Biochemist: The target is the arginine repressor, or possibly one domain of it, with this sequence: MNYKQRRQLIQQLVEENHIATQEELLELLKQHGVVATQATVSRDIHSLNIAKVSSSDGQSYYAQVAAAKEDDDRLYRAIANRVVSYTTVEFVNVVKTTPDSSYATILGGMFDELSMPEVVGTIAGNDTLLIISPDAQGAQKIGQLLADNQGH

The starting minibinder is: GEDFASFLRAVVRISELVRGNPKKLRKYIRPLKRVLRYLKANDDPSNDRLIRRLRYLISILERILAEFDSDSSDDDDDD

Computed backbone of the complex, before any changes:
């Protein structure tokens, strides 16, 4: 059993159900063929930024918190940890990433998800990502974003 | 997979950005060709997929430009 697959399932279950206790989450995991300890699930909940929230009716259930700001923070950390170098060619940034895990694809997805006006689209290879902007000014802004976060 | 779908979305978005604007289209094609030369000069076989995808994008934009020039409605320009 892969911990990444388990965490994806937990995220899905929390989105689709109002789960009030870790015991309920453990039972739902078991129904999907995943057996885990309470300690393991507690660490997963913490790692996924899942917390108990209250409805106006006073019911408590697990929900993922702060997703929008989390997306920006993920991008900045990815640039800091995974961008090796970049060069700006007019309206295109050519970005080299660390070679493992096809990270260029992952980074491209993060840029795409943010719907930035400076990003028209991305094209990924194995360790090279092209970030395409509407014009040179947009590409300079993306280059500055890369420079501000690279290697920090 | 999702990687290929992301590429196709980029092709569509770029094509729509330049639709009906031949000056902008030409301004896109030239730098993309420079990036292609850069990748070919600085790279080994690991970038073959990226190079093929960039060539495809360039070919699509060049076809749009050719159709626009040959069929251009710019005939309303005093000529």
């Amino acid at each position: 059993m892969n911990y990444k697959q388990r965490r994806q399932l937990i995220q899905q279950l929390v989105e689709e159900n109002h789960i009030a206790t870790q015991e309920e989450l453990l039972e739902l995991l078991k129904q999907h063929g995943v057996v885990a300890t309470q300690a393991t699930v507690s660490r997963d909940i913490h790692s996924l930024n899942i917390a108990k929230v209250s409805s106006s009716d006073g019911q408590s259930y697990y929900a993922q918190v702060a997703a929008a700001k989390e997306d920006d923070d993920r991008l900045y950390r990815a640039i800091a940890n995974r961008v090796v170098s970049y060069t700006t060619v007019e309206f295109v940034n050519v970005v080299k990433t660390t070679p493992d895990s096809s990270y260029a694809t992952i980074l491209g997805g993060m840029f795409d998800e943010l719907s930035m006006p400076e990003v028209v689209g991305t094209i990924a290879g194995n360790d090279t990502l092209l970030i395409i902007s509407p014009d040179a000014q947009g590409a300079q802004k993306i280059g500055q974003l890369l420079a501000d976060n690279q290697g920090h | 997979g999702e990687d290929f779908a992301s590429f196709l979305r980029a092709v569509v978005r770029i094509s729509e950005l330049v639709r009906g604007n031949p000056k902008k289209l030409r301004k896109y094609i030239r730098p993309l060709k420079r990036v292609l030369r850069y990748l070919k000069a600085n790279d080994d076989p690991s970038n073959d997929r990226l190079i093929r995808r960039l060539r495809y994008l360039i070919s699509i934009l060049e076809r749009i430009l050719a159709e626009f020039d040959s069929d251009s409605s710019d005939d309303d320009d005093d000529d």

Structural biologist: All the structures and binding effects here are computational predictions, not laboratory measurements.

Biochemist: If L17Y were the only change to the starting binder, would predicted binding stay the same?

Structural biologist: No, it would rise sharply. Leucine and tyrosine at this helix 1 position both rest against the target's V120 and P134, but the broad aromatic ring may cover that nonpolar patch more fully. Nearby contacts also shift, with binder I14 trading target I132 for G121. This candidate becomes the template, the design that further mutations build on.

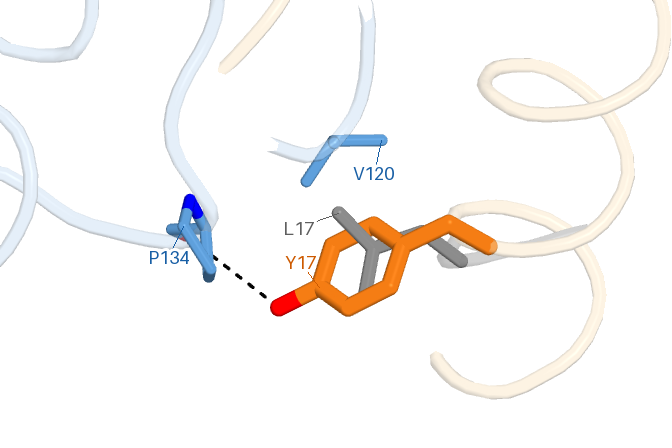
L17Y beside target V120 and P134, with the old side chain gray, the new one orange and target residues blue. Dashes in these pictures mark polar contacts in a single prediction; the discussion ignores those that don't recur across predictions.

Biochemist: Does binding get worse or better with I14V?

Structural biologist: Worse, the prediction says. In helix 1, isoleucine lies against target V120 and G121, whereas valine gives up both and touches I132. Being a carbon shorter, it probably fills the space less well. The template keeps isoleucine.

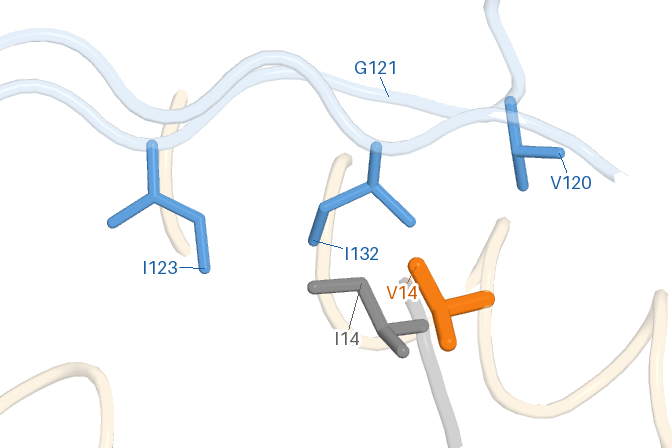
I14V with target V120, G121, I123 and I132.

Biochemist: Rate S6H+A10G as a modification to the binder.

Structural biologist: Beneficial, by prediction. In helix 1, serine only grazes target D112, while histidine nestles against T105, G108 and T122 and hydrogen-bonds to D112 and T122. Its longer, polar side chain seems suited to those partners. Position 10 makes only slight contact as either alanine or glycine. The mutations arrive together, so neither can take sole credit, and both enter the template.

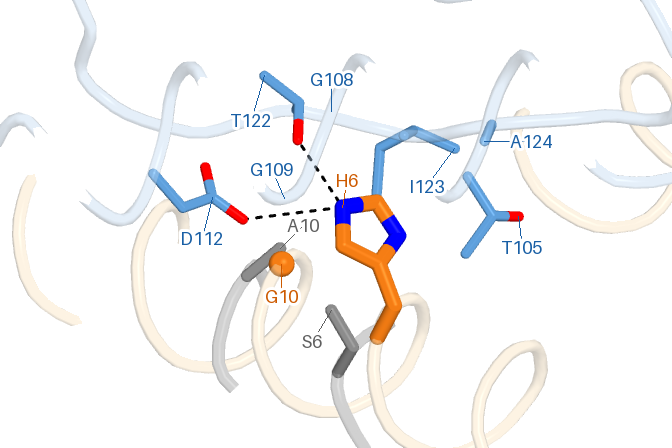
S6H+A10G with target T105, G108, D112, T122 and I123.

Biochemist: Is the binder improved by R49M?

Structural biologist: It appears not; predicted binding hardly changes. Arginine in helix 3 leans on target G125 and hydrogen-bonds to N126. Methionine keeps only the G125 contact, which suggests that the hydrogen bond adds little. The template stays.

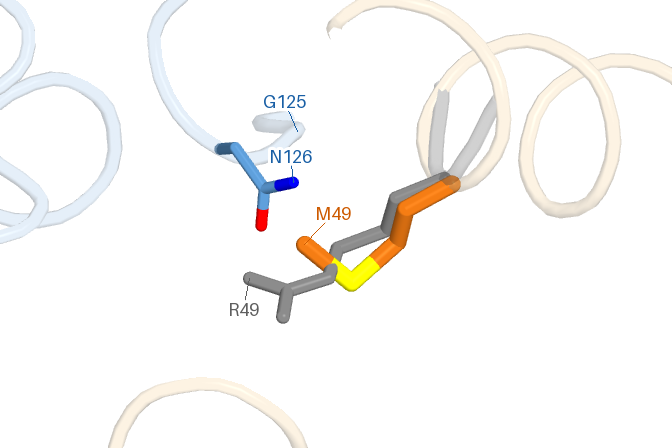
R49M near target G125 and N126, with the old binder laid onto the new pose.

Biochemist: I wonder whether D3E makes this a weaker binder.

Structural biologist: Not weaker, just equivalent in the prediction. Aspartate, early in helix 1, hydrogen-bonds to target T105. The longer glutamate rests against T105 and bonds to S102 instead, apparently an even exchange. The template keeps aspartate.

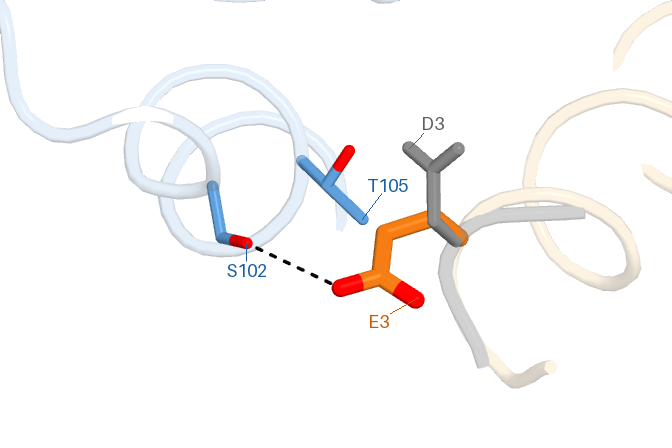
D3E with target S102 and T105.

Biochemist: If R49Q were the only difference from the template, would binding remain the same?

Structural biologist: Yes, it is expected to. Glutamine merely brushes target G125 and N126, giving up arginine's closer contact, hydrogen bond and positive charge. None of these seems essential, and the mutation is not kept.

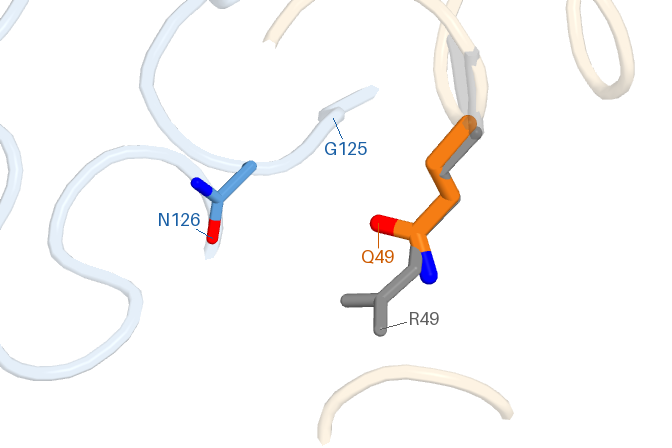
R49Q with target G125 and N126.

Biochemist: Can you tell me whether P31V makes binding worse or better?

Structural biologist: Better, according to the prediction. Proline in helix 2 touches target E90, while valine reaches both E90 and F91, and binder Y38 gains contact with target T87. A branched nonpolar side chain plausibly suits the phenylalanine ring, and valine also restores the backbone NH that proline lacks, which may steady the helix. V31 joins the template.

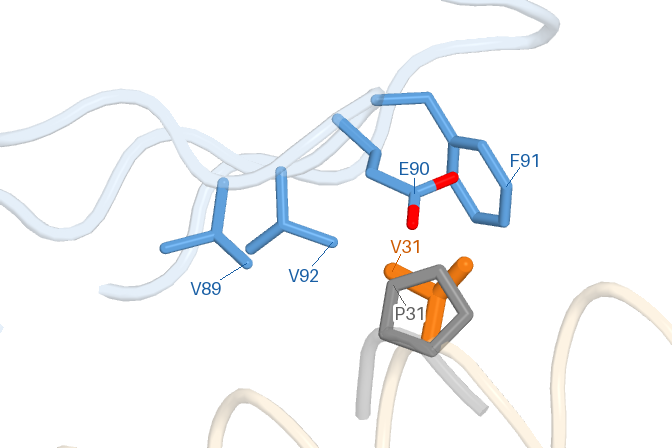
P31V with target V89, E90, F91 and V92.

Biochemist: How do you rate V11P?

Structural biologist: Harmful, by prediction. Valine only skims target I123, and proline skims T122 and I123, so little changes locally. However, binder D3 loses its hydrogen bond to target T105, and binder H6 loses its bonds to D112 and T122. Proline probably distorts helix 1 and displaces those residues. Valine stays.

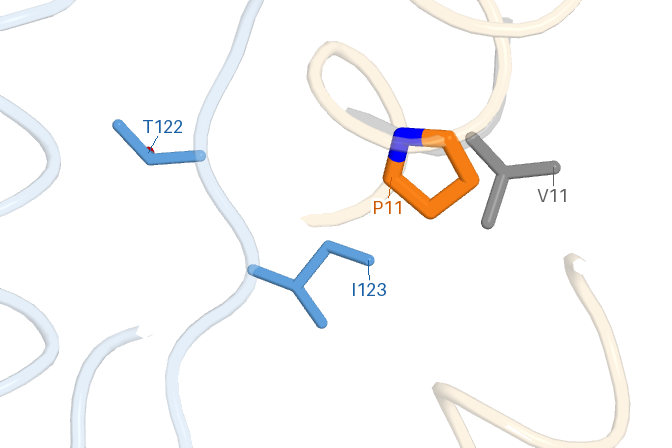
V11P with target T122 and I123.

Biochemist: Does S46R improve the binder?

Structural biologist: Apparently not; modelled binding is about the same. Serine in helix 3 hydrogen-bonds to target K96 and D127. Arginine forms a salt bridge with D127 but brings its positive charge close to K96, so gain and penalty may cancel. The template keeps serine.

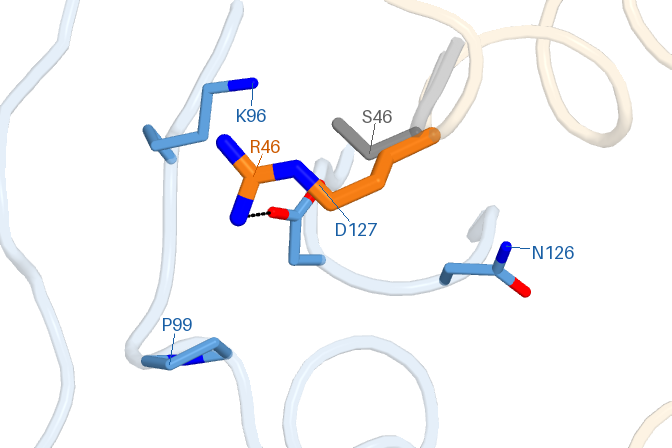
S46R with target K96, P99, N126 and D127.

Biochemist: Might D3S weaken binding?

Structural biologist: No, the two are predicted to be equivalent. Serine's hydroxyl hydrogen-bonds to target T105 as aspartate does, so a negative charge seems unnecessary here. The template is unchanged.

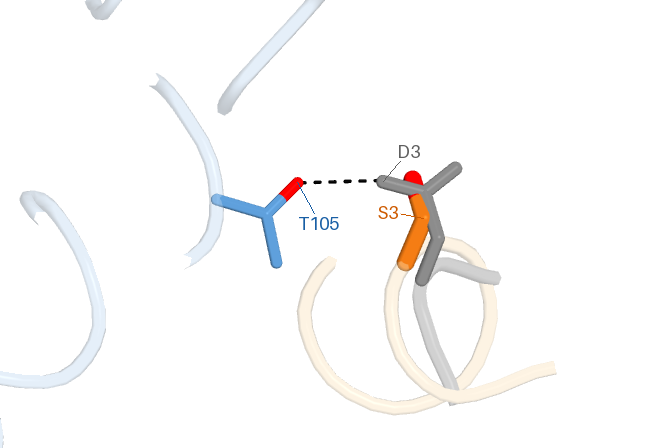
D3S with target T105.

Biochemist: With A5R as the only difference, would binding remain the same?

Structural biologist: Yes, in the prediction. Neither alanine nor arginine at this helix 1 position makes lasting contact with the target, so the extra length and charge presumably have nothing to act on. Alanine stays.

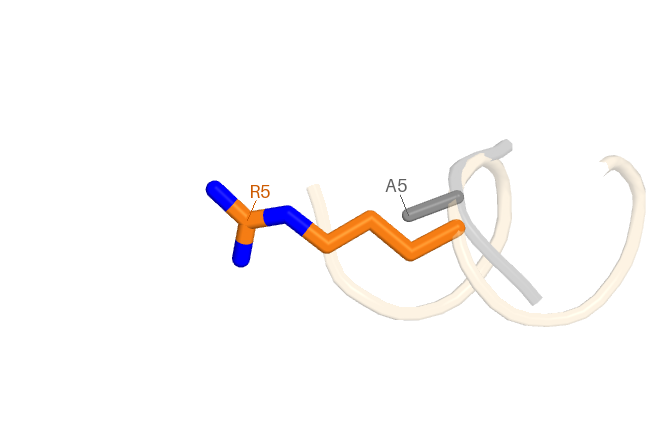
A5R, with no target residue close enough to be drawn.

Biochemist: Is binding worse or better with R53P?

Structural biologist: It is predicted to be worse. Arginine in helix 3 hydrogen-bonds to the backbone of target A124, while proline has no steady contact. Binder H6, S46 and R49 also lose interactions, with target D112, D127 and G125 respectively, and new bonds from binder D3 and N47 do not make up for it. The cause could be the lost arginine, a disturbed helix or both. The template keeps R53.

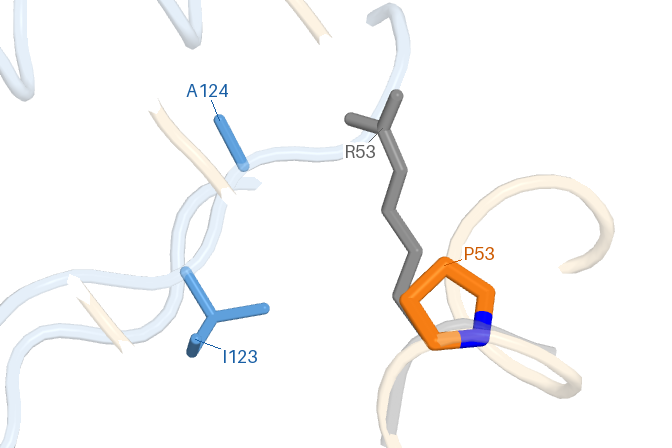
R53P with target I123 and A124.

Biochemist: Rate F7L for its effect on binding.

Structural biologist: Neutral, as computed. Phenylalanine and leucine both sit against target I123 from helix 1, so the site seems to accept a sizeable nonpolar group with or without a ring. Phenylalanine stays.

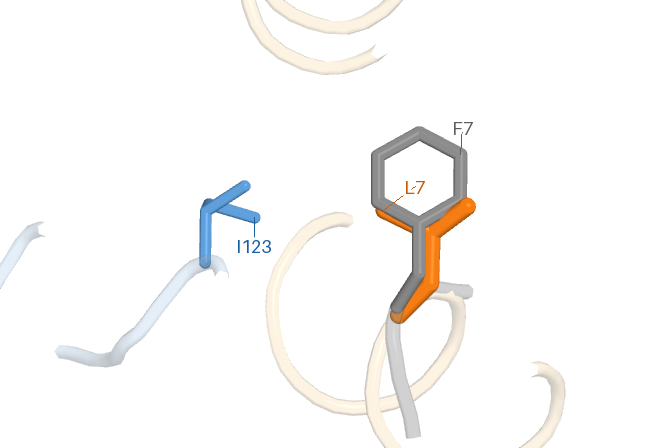
F7L with target I123.

Biochemist: Is the binder improved by K27R+S46R?

Structural biologist: It appears not; the prediction is essentially level. In helix 2, arginine lies against target F91 just as lysine does. Binder R46 again replaces serine's hydrogen bonds with a salt bridge to target D127 and a like charge beside K96. Neither mutation is carried forward.

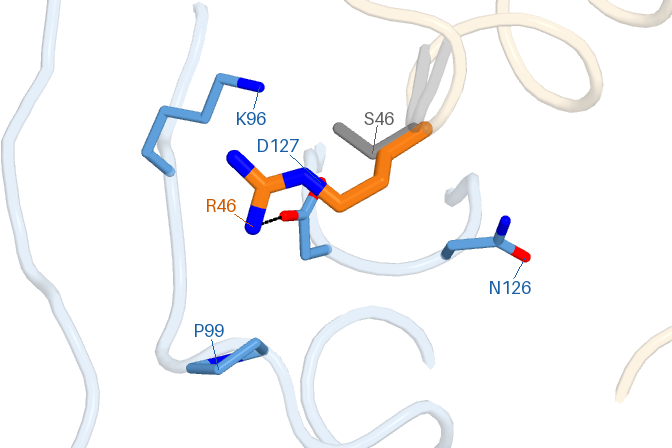
S46R with target K96, P99, N126 and D127.

Biochemist: I wonder whether E2R+K40Q gives a weaker binder.

Structural biologist: Not weaker, just comparable in the model. At the start of helix 1, glutamate has no steady partner and arginine only grazes target T105. Position 40 in helix 2 makes no lasting target contact as lysine or glutamine. Both seem too peripheral to matter much, and the template stands.

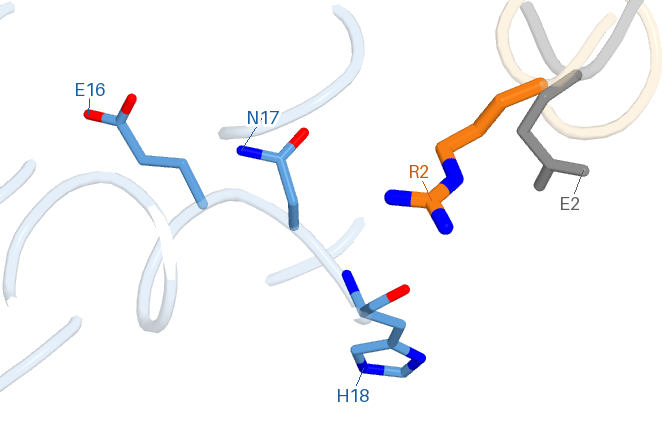
E2R with target E16, N17 and H18, with the old binder laid onto the new pose.

Biochemist: If R49L were the only change, would binding stay the same?

Structural biologist: Yes, that is the prediction. Leucine rests on target G125 and N126 but cannot make arginine's hydrogen bond. With methionine and glutamine also neutral, this position looks tolerant of charged, polar and nonpolar side chains. Arginine stays.

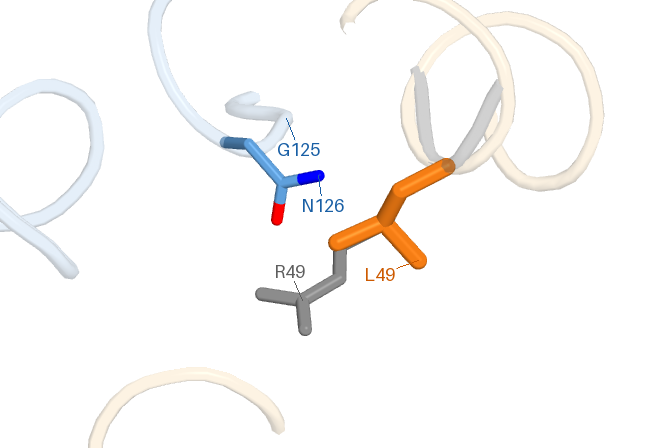
R49L near target G125 and N126, with the old binder laid onto the new pose.

Biochemist: Does Y28F make binding worse or better?

Structural biologist: Neither, by prediction. Tyrosine in helix 2 presses against target F91 and I132 and hydrogen-bonds to the backbone of S133. Phenylalanine loses that bond but keeps the ring contacts, so the hydroxyl appears dispensable. The template keeps tyrosine.

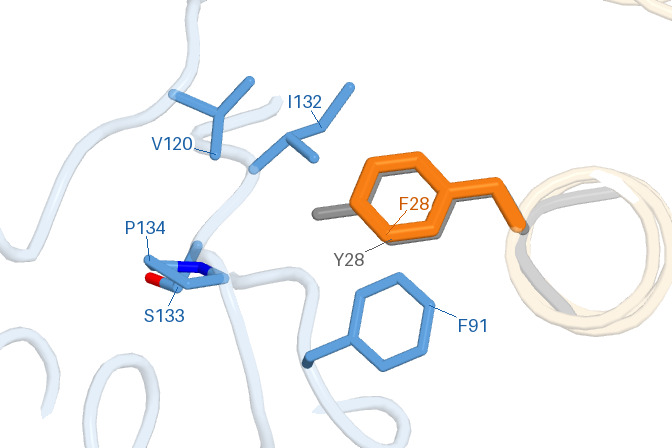
Y28F with target F91, V120, I132, S133 and P134.

Biochemist: How do you rate K27R by itself?

Structural biologist: Neutral in the prediction, as it is alongside S46R. Lysine and arginine each offer a long, positively charged side chain that lies against target F91, and they seem interchangeable. Lysine stays.

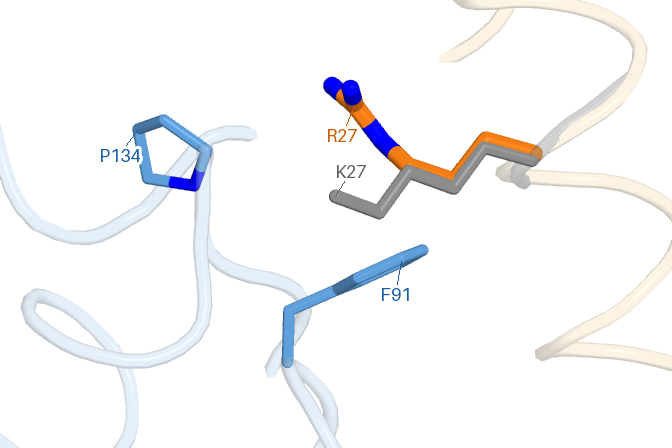
K27R with target F91 and P134.

Biochemist: Is the binder improved by Y17L?

Structural biologist: It appears not; predicted binding falls sharply. Leucine still touches target V120 and P134, but binder H6 loses its contact with T105 and its bond to T122, and binder I14 leaves G121. New contacts from binder Y28 and R53 do not compensate. The shared partners alone cannot explain so large a gap, but tyrosine may both cover them better and help seat helix 1. The template keeps Y17.

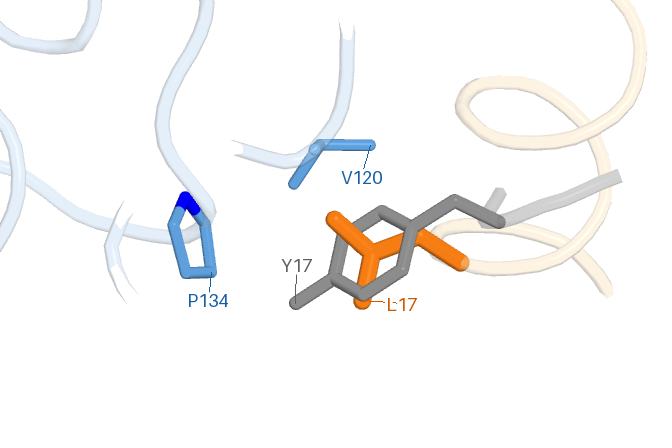
Y17L with target V120 and P134.

Biochemist: Which design is best overall?

Structural biologist: The template carrying S6H+A10G+L17Y+P31V. It is predicted to bind far better than the starting design, with a confidently modelled interface. Its sequence is: GEDFAHFLRGVVRISEYVRGNPKKLRKYIRVLKRVLRYLKANDDPSNDRLIRRLRYLISILERILAEFDSDSSDDDDDD

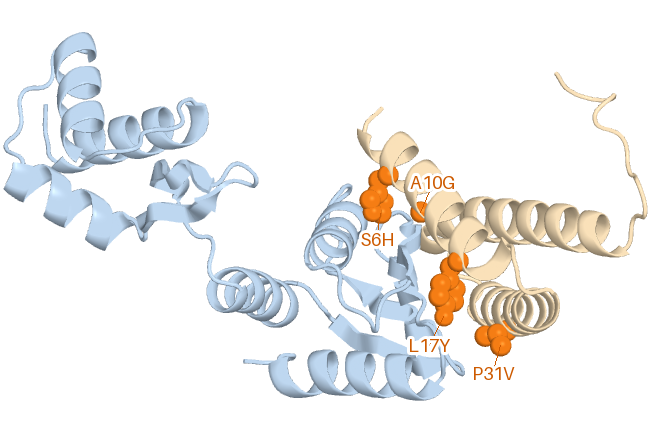
The whole final complex, with the target pale blue, the binder pale orange and side chains that differ from the start as orange spheres.

Biochemist: What does this target want from a binder?

Structural biologist: The predictions favor broad coverage of its nonpolar surface, with polar contacts around the edge. The clearest preference is for tyrosine over leucine at binder position 17, against target V120 and P134. They also favor isoleucine over valine at 14, valine over proline at 31 beside target F91, and histidine at 6 paired with glycine at 10, with the histidine bonding to target D112 and T122.

Either aromatic residue tried at binder position 28 serves, as does phenylalanine or leucine at 7. Binder V35, L50 and L54 cover target L130, and binder R30, R34 and D44 form salt bridges with target E90 or K96, though no candidate tests these. Binder positions 2, 3, 5, 27, 40, 46 and 49 tolerate the substitutions tried, with no predicted gain from added charge. What the predictions disfavor is shrinking the side chains at 14 and 17, or putting proline into the binding helices, including in place of V11 or of R53, which bonds to the target's backbone at A124.